# Minibinder swaps against a single-strand binding protein

The target is a protein of the single-strand binding protein family, from Flavobacteriaceae.

Target sequence: MESIFISGNIGSDADVKQKSQDQFLIRFSLAATKKWIDPETGEQDSRTNWYTVFKRTKKHPQKLIDLLKKGHKVLVVGEPSYNVNTYGSGVKVEVLVNAKNIELQTFDKSDNSVSNNQNSGTDDDDLPF

Starting binder: SNEMLADLYAFMPKEEFEEKLRTFVEQNAGGDPEAVRRYVQEQIDMYNRVQAEEAAEEAALAQ

Co-folded model of the target and the binder:
């Protein structure tokens, strides 16, 4: 078992597809940016890594979708998959994540720390977000 | 894995998929042509299978 922890900002509002009566598939993009000072030039430099995140639920995930909006900061914990393609002299890597946990990380704790979201129809697929 | 790549393709419109393949071929014009063609064909086959599965799932849910 392998897990990756990614703290970043959502790149586009999450999409959802219904796969069956009791299976929903959620997809969003996640940008993780690292910044540093280049020791040779003294200038700020940065790198953004992009991830495509998937989450499956048994119930329609409206509460989660409402929280997974562009620009929101989240922590994703999940299983990574690296789709590495080699051809001639080139390499392309696609980084996909099957999310186990998604945690909204905002300065407004009432959205994250308050269990006052509607709990109608809760089960093991219903996330606190 | 192939399962997560299938999930990616399930959300991808055909125009976007075709542009992604065109970009891939252009960026790899200096590589091994047979390897590039084999990869492209494999992606086309997977994309078509995923789209057929999506259509079947949608039809089943409409019943």
């Amino acid at each position: 078992m392998e897990s990756i922890f990614i703290s970043g900002n959502i790149g586009s509002d999450a999409d959802v597809k219904q796969k069956s009566q009791d299976q929903f598939l959620i997809r969003f993009s996640l940008a993780a940016t690292k910044k540093w000072i280049d020791p040779e030039t003294g200038e700020q430099d940065s790198r953004t890594n992009w991830y495509t995140v998937f989450k499956r639920t048994k119930k329609h995930p409206q509460k989660l979708i409402d929280l997974l909006k562009k620009g929101h900061k989240v922590l994703v914990v999940g299983e990574p998959s690296y789709n590495v393609n080699t051809y001639g002299s080139g390499v392309k890597v696609e980084v996909l994540v099957n999310a186990k946990n998604i945690e909204l990380q905002t300065f407004d704790k009432s959205d994250n720390s308050v269990s006052n979201n509607q709990n109608s129809g809760t089960d093991d697929d219903d996330l606190p977000f | 894995s192939n399962e997560m790549l299938a999930d990616l393709y399930a959300f991808m419109p055909k125009e976007e998929f075709e542009e992604k393949l065109r970009t891939f071929v252009e960026q790899n014009a200096g590589g091994d042509p047979e390897a590039v063609r084999r990869y492209v064909q494999e992606q086309i086959d997977m994309y078509n299978r995923v789209q057929a599965e999506e259509a079947a799932e949608e039809a089943a849910l409409a019943q």

All structures and binding outcomes here are computed predictions, and none has been tested experimentally.

## L8M/E57A

Problem: What happens with methionine at binder position 8, in helix 1, and alanine at 57, in helix 3?

Solution: Predicted affinity is about the same, so the starting design stays. Met8, like Leu8, only grazes the target around Phe54 and Glu94. Ala57 gives up the salt bridge to target Lys19, and binder Glu54 loses its bridge to target Lys17, suggesting that these charge pairs are not essential.

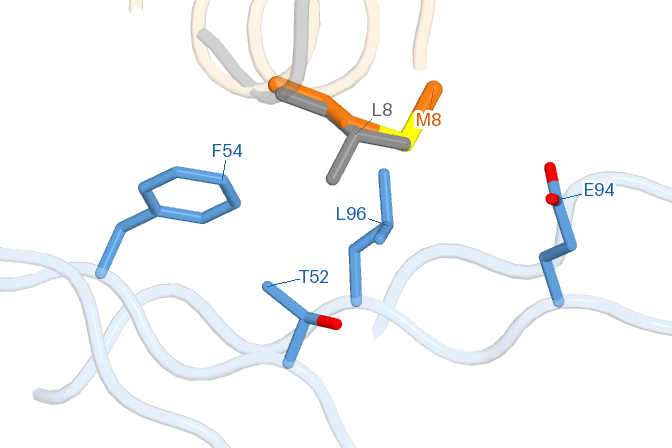
L8M beside target Thr52, Phe54, Glu94 and Leu96, with the old side chain gray, the new one orange and target residues blue. Dashes in these pictures mark polar contacts in a single prediction; the text goes by what most predictions agree on, which may be fewer bonds.

## D7M/Y39H/L61K

Problem: How does the binder fare with methionine at 7 in helix 1, plus histidine at 39 and lysine at 61 in helix 3?

Solution: It is predicted to bind worse. Met7 still rests against target Leu25 and Phe54 but cannot form a salt bridge with Arg56, which binder Glu3 picks up. His39 loses the hydrogen bond to target Asn85. Lys61 keeps only Gln18 of the three target residues that leucine covered. Any of these losses could contribute.

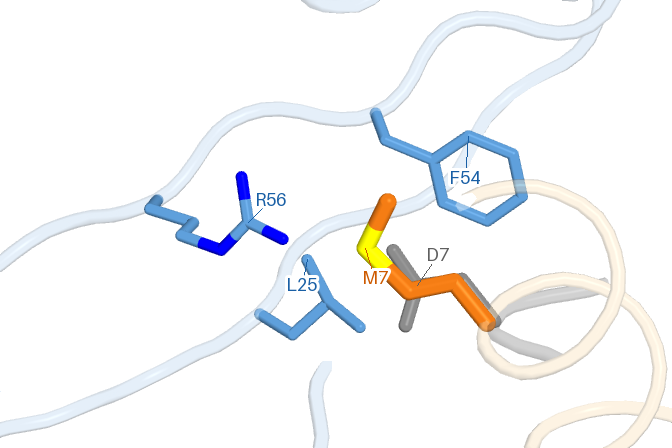
D7M with target Leu25, Phe54 and Arg56.

## L5R/E57M/L61I

Problem: What follows from a positive charge at binder position 5, in helix 1, with methionine at 57 and isoleucine at 61?

Solution: Computed binding goes down. Arg5 only brushes the target. Met57 trades its salt bridge for packing on target Lys19 and Ser20, while Ile61, branched nearer the backbone than leucine, loses target Ser20 and Gln21. Binder Lys20 and Glu54 also lose salt bridges, to target Glu94 and Lys17 respectively, so the cost may be shared.

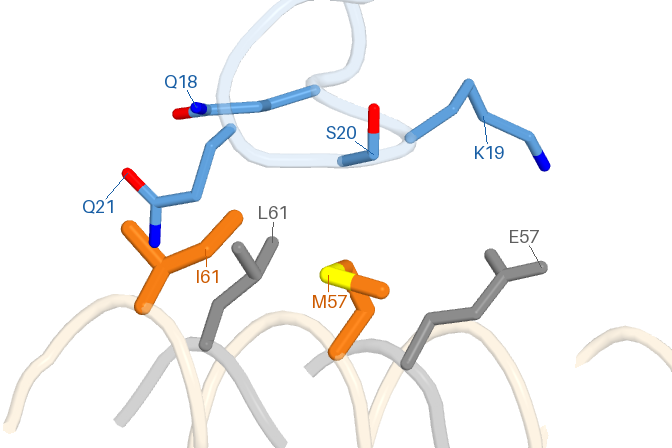
L61I and E57M with target Gln18, Lys19, Ser20 and Gln21.

## L5V/E57D

Problem: Does shortening the binder's side chains at 5 and 57 make a difference?

Solution: Predicted binding is essentially unchanged, and the starting design stays. Val5 skims target Asn83 and Leu96 just as leucine did. Asp57 keeps the negative charge and still reaches target Lys19.

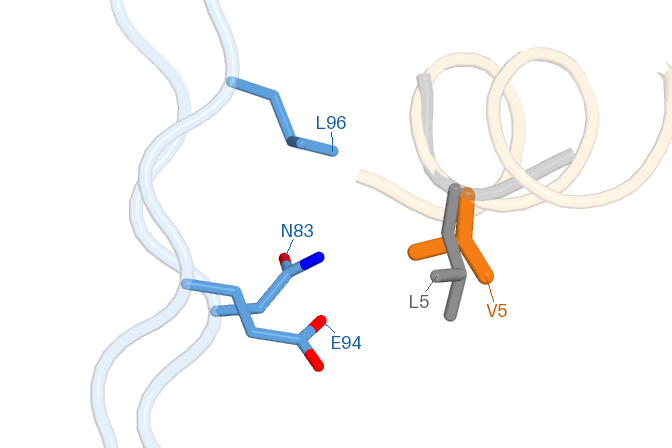
L5V with target Asn83, Glu94 and Leu96.

## Y39F/L61S

Problem: What if binder residue 39 loses its hydroxyl while 61 becomes a small polar serine?

Solution: The pair is predicted to weaken binding, and the variant has no reliable placement on the target. Phenylalanine cannot make Tyr39's hydrogen bond to target Asn85, and serine offers little surface for covering target Gln18, Ser20 and Gln21. Without a dependable structure, both explanations are tentative.

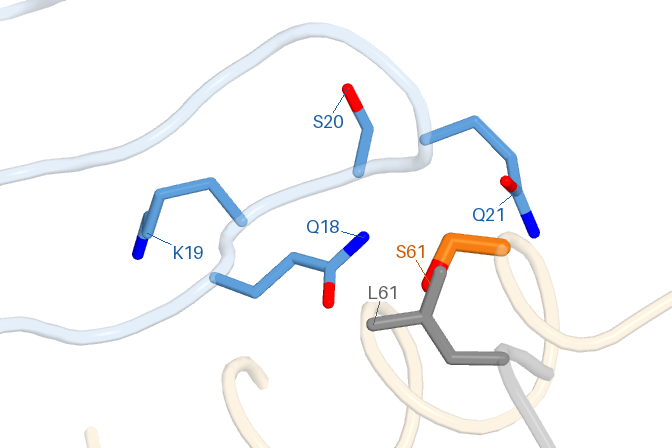
L61S with target Gln18, Lys19, Ser20 and Gln21.

## K20R/F24Y

Problem: In binder helix 2, what comes of exchanging lysine for arginine and phenylalanine for tyrosine?

Solution: Predicted affinity is higher, making this the best design so far. Arg20 keeps the salt bridge to target Glu94, now through a broader charged group. Tyr24 packs against target Asn85, where phenylalanine lay against Tyr87, and binder Gln27 takes up contact with Tyr87. Helix 2 may fit this strand better, even though binder Tyr39 loses its hydrogen bond to Asn85. Both swaps are carried forward.

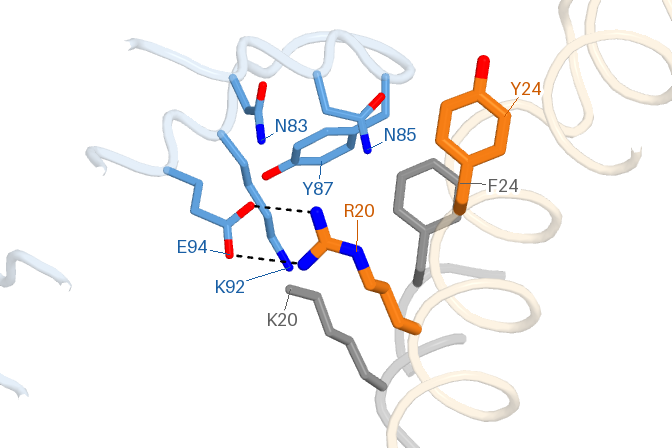
K20R and F24Y with target Asn83, Asn85, Tyr87, Lys92 and Glu94.

## S1I/E54D

Problem: What is the effect of isoleucine at the binder's N-terminus and a shorter acid at 54, in helix 3?

Solution: The variant is predicted to bind far worse. Ile1 leans on target Asn83, and the backbone hydrogen bond to target Ser81 disappears. Asp54 retains salt bridges to target Lys17 and Lys19 but no longer packs against Lys17. These modest changes do not readily explain so large a drop.

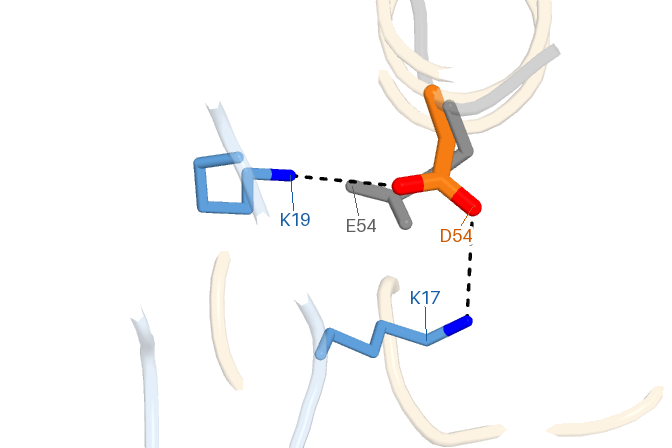
E54D with target Lys17 and Lys19.

## M4A/Q43K

Problem: What happens when binder residue 4, in helix 1, shrinks to alanine and 43, in helix 3, gains a positive charge?

Solution: Computed binding goes up, and both swaps join the best design so far. Met4 spread over target Ser81, Leu96, Val97 and Asn98, whereas Ala4 touches only Leu96. Residue 43 makes no lasting contact before or after, and binder Tyr39 regains its hydrogen bond to target Asn85. A small side chain may let helix 1 settle more comfortably, though neither swap is tested alone.

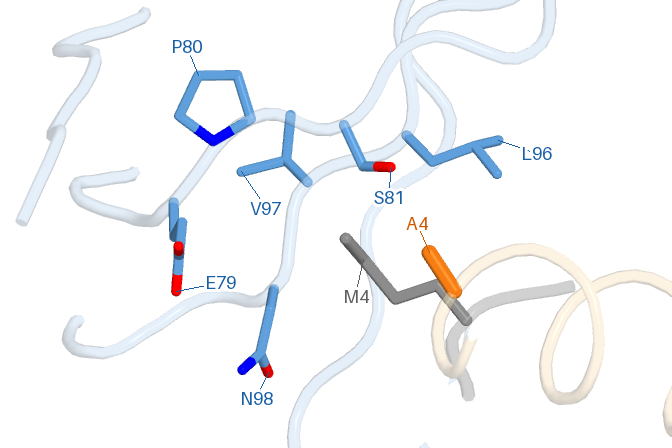
M4A with target Ser81, Leu96, Val97 and Asn98.

## F11Y/N28I

Problem: How does the binder respond to an added hydroxyl at 11, in helix 1, and isoleucine at 28, in helix 2?

Solution: Predicted affinity is much lower, with no trustworthy binding arrangement. Phe11 had nestled among target Asp15, Val16, Lys17, Leu25, Arg27 and Phe54, where a hydroxyl might be crowded or lack a partner. Isoleucine also cannot reproduce Asn28's side-chain hydrogen bond to the backbone of target Thr86.

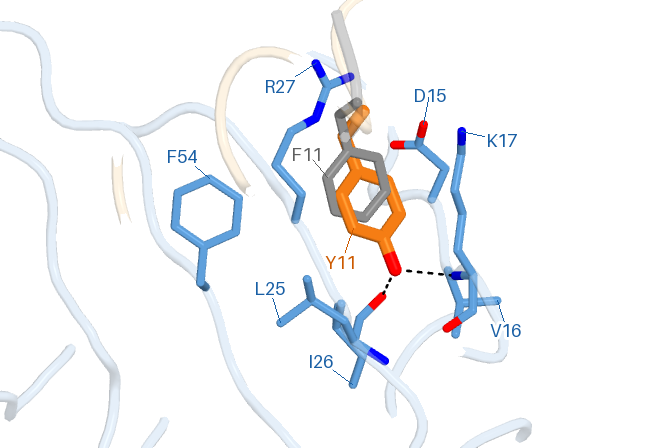
F11Y with target Asp15, Val16, Lys17, Leu25, Arg27 and Phe54.

## A10N/Y39R/L61P

Problem: What do asparagine at binder position 10, in helix 1, arginine at 39 and proline at 61 do together?

Solution: They are predicted to weaken binding sharply. Asn10 adds hydrogen bonds to target Lys17, but Arg39 and Pro61 make no sustained contact. Binder Lys43 takes over the hydrogen bond to target Asn85. Proline tends to break helices and may unsettle the end of helix 3, where Glu54 also loses its bridge to target Lys19.

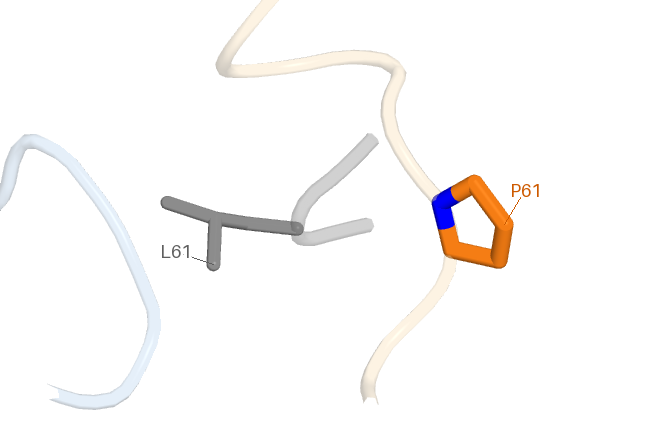
L61P, with the old binder laid onto the new pose and no target residue close enough to be drawn.

## E53R/E54Q

Problem: What if two neighboring acids in binder helix 3 become arginine and glutamine?

Solution: Computed binding holds roughly level, and the swaps are not kept. Residue 53 has no stable target contact in either form. Neutral Gln54 gives up the salt bridges to target Lys17 and Lys19 but packs against Lys17, so the charge at 54 appears dispensable here.

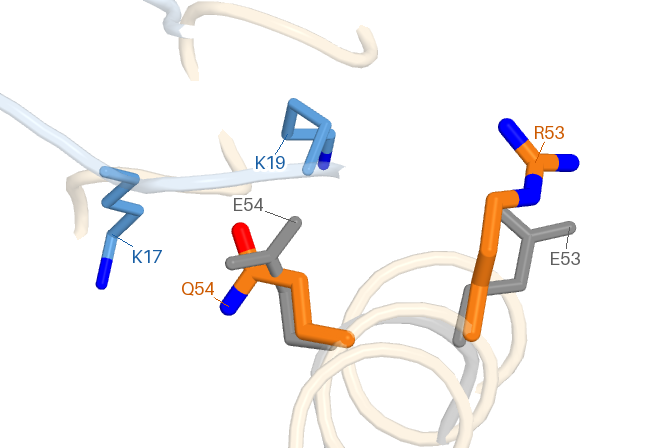
E54Q and E53R with target Lys17 and Lys19.

## Q27D/N28F

Problem: How do aspartate at 27 and phenylalanine at 28 suit binder helix 2?

Solution: This variant is predicted to bind worse. Asp27 preserves both the packing on target Tyr87 and the backbone hydrogen bond with Gly88. Phe28 loses the hydrogen bond to target Thr86 and the packing on Tyr87, making it the likelier cause: an exposed backbone needs a polar partner that this ring cannot supply.

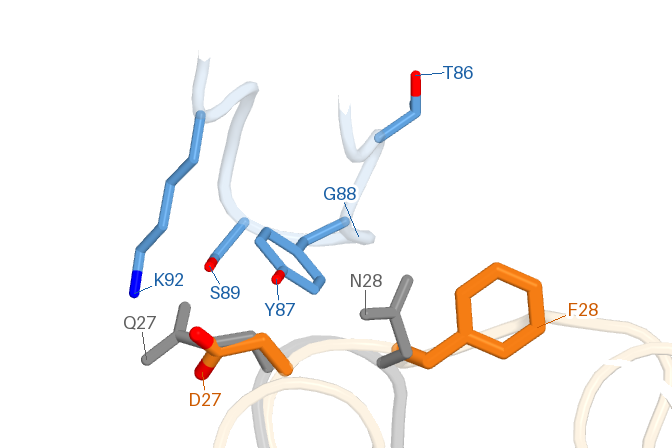
Q27D and N28F with target Thr86, Tyr87 and Gly88.

## N2I/N28R/E54V

Problem: What results from isoleucine at binder position 2, in helix 1, arginine at 28 and valine at 54?

Solution: Computed binding falls steeply. Residue 2 stays off the interface. Arg28 can donate hydrogen bonds but finds no regular partner, so length may matter as well as polarity. Val54 loses both lysine salt bridges and only grazes target Lys17. The binder's Tyr39 and Glu57 also lose their bonds to target Asn85 and Lys19, respectively.

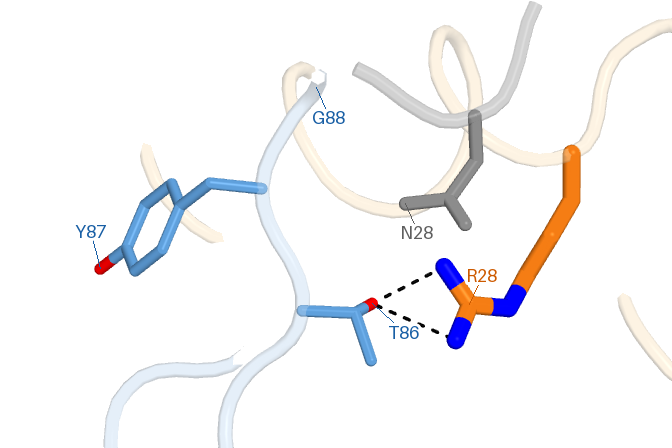
N28R with target Thr86, Tyr87 and Gly88.

## L8F/Q27M/L61F

Problem: What happens with phenylalanine at binder positions 8 and 61 and methionine at 27?

Solution: The binder is predicted to bind much worse. Phe8 adds target Glu94 to its contacts with Phe54 and Leu96, and Phe61 covers target Gln18 through Gln21. Met27, however, loses target Tyr87 and the backbone bond with Gly88, while binder Asn28 loses its bond to Thr86. The larger rings may shift the binder, or the loosened helix 2 may outweigh their added packing.

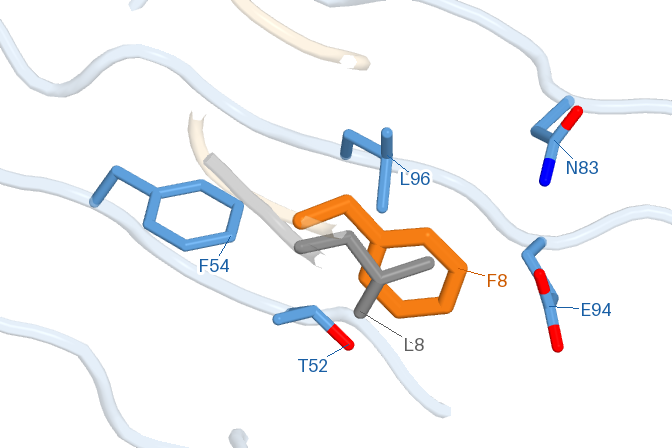
L8F with target Thr52, Phe54, Asn83, Glu94 and Leu96.

## F11L/R20M

Problem: Can leucine stand in at binder position 11 and methionine at 20?

Solution: Predicted affinity is far lower, and no dependable complex emerges. Leucine is hydrophobic but lacks the broad, flat ring that Phe11 sets among target Lys17, Leu25, Arg27 and Phe54. Methionine cannot keep the salt bridge to target Glu94. Either could be responsible.

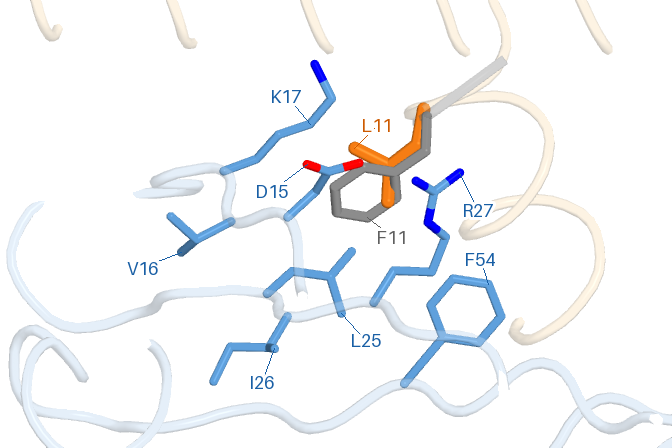
F11L, with the variant laid onto the earlier design's pose, beside target Lys17, Leu25, Arg27 and Phe54.

## F11E/E54W

Problem: What about an acid at binder position 11 and tryptophan at 54?

Solution: These swaps are predicted to weaken binding greatly, leaving the binder's position uncertain. Target Lys17 and Arg27 might seem to invite Glu11, but the site also holds Val16, Leu25 and Phe54, and burying a charge there is probably costly. Trp54 puts a bulky ring where an acid paired with two target lysines.

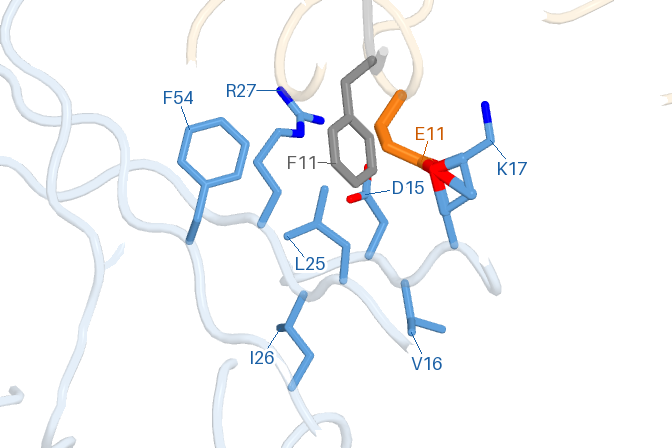
F11E with target Val16, Lys17, Leu25, Arg27 and Phe54.

## L21V/Q27G/Y39H

Problem: How does the binder do with smaller residues at 21 and 27 in helix 2 and at 39 in helix 3?

Solution: It is predicted to bind better and becomes the best design so far, with all three swaps. Gly27 only brushes target Tyr87 and Gly88, and His39 loses the hydrogen bond to Asn85, but the target's C-terminal tail now joins in. Its Phe129 packs against binder Phe17, Val21 and His39, and its Leu127 against binder Arg20. Smaller side chains may open room for the Phe129 ring. Y39H also appeared in a variant with lower predicted affinity, so its effect may depend on the accompanying swaps.

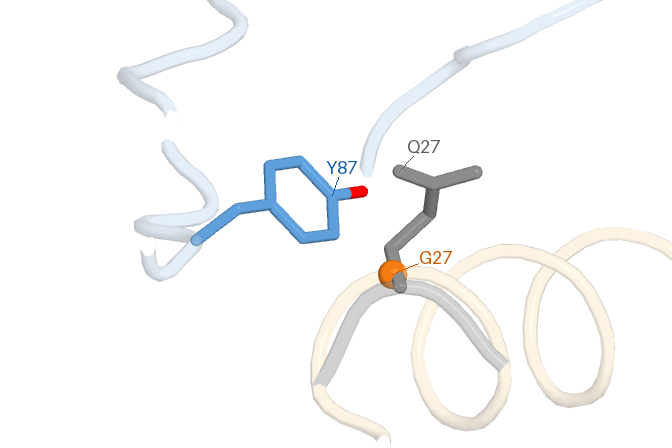
Q27G with target Tyr87.

## D7E/F11L/R20H

Problem: What follows from a longer acid at binder position 7, leucine at 11 and histidine at 20?

Solution: Computed binding drops a long way, and the complex cannot be modelled with confidence. Glu7 keeps the charge that pairs with target Arg56, but Leu11 again removes the aromatic ring. Shorter, mostly neutral His20 is unlikely to match arginine, which bridged to target Glu94, packed on Leu127 and Phe129, and hydrogen-bonded to the Pro128 backbone.

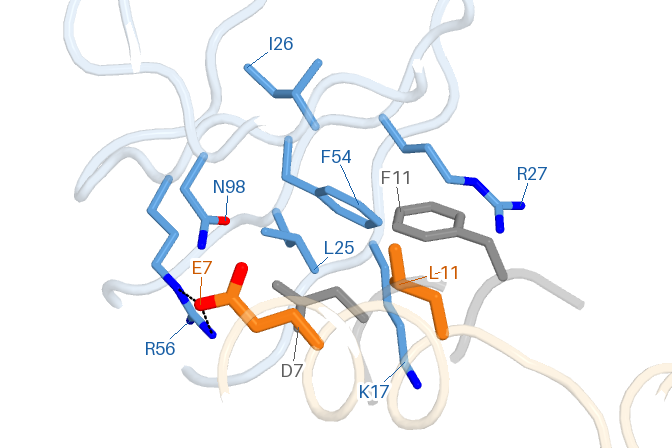
F11L and D7E with target Lys17, Leu25, Arg27, Phe54 and Arg56.

## The best design and what the target favors

The best design overall carries M4A/K20R/L21V/F24Y/Q27G/Y39H/Q43K. It is predicted to bind far better than the starting design, with a confidently modelled interface.

Final binder: SNEALADLYAFMPKEEFEERVRTYVEGNAGGDPEAVRRHVQEKIDMYNRVQAEEAAEEAALAQ

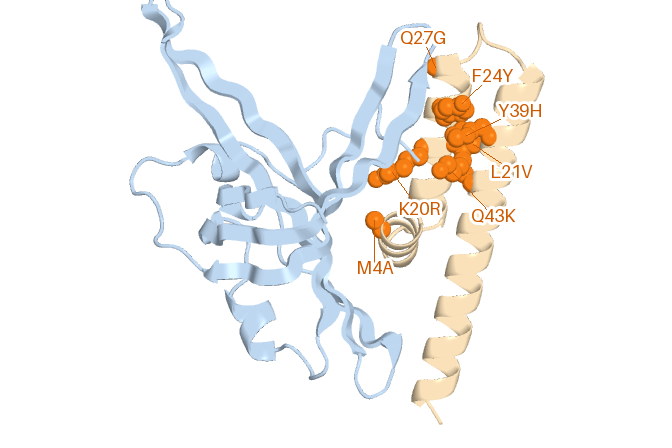
The whole final complex, with the target pale blue, the binder pale orange and side chains that differ from the start as orange spheres.

In binder helix 1, the predictions favor Phe11 against target Lys17, Leu25, Arg27 and Phe54. Every variant replacing it has much lower predicted affinity, although each carries other swaps. Nearby they favor an acid at 7 for target Arg56, and small Ala4 and aliphatic Leu8 against target Leu96.

In helix 2, they favor a long positive side chain at 20 for target Glu94, Tyr24 against target Asn85 and Tyr87, and a short hydrogen-bonding asparagine at 28 for the backbone of target Thr86. Modest side chains at 21 and 39 appear to leave room for target Phe129, surrounded by binder Tyr9, Phe17, Arg20, Tyr24 and Lys43.

In helix 3, they favor Leu61 over target Gln18, Ser20 and Gln21, while the charges at 54 and 57 look more negotiable. Because swaps always come in groups, the warnings are inferences: avoid replacing Phe11, removing the charge at 20, putting bulky or nonpolar residues at 28, or exchanging Leu61, particularly for proline.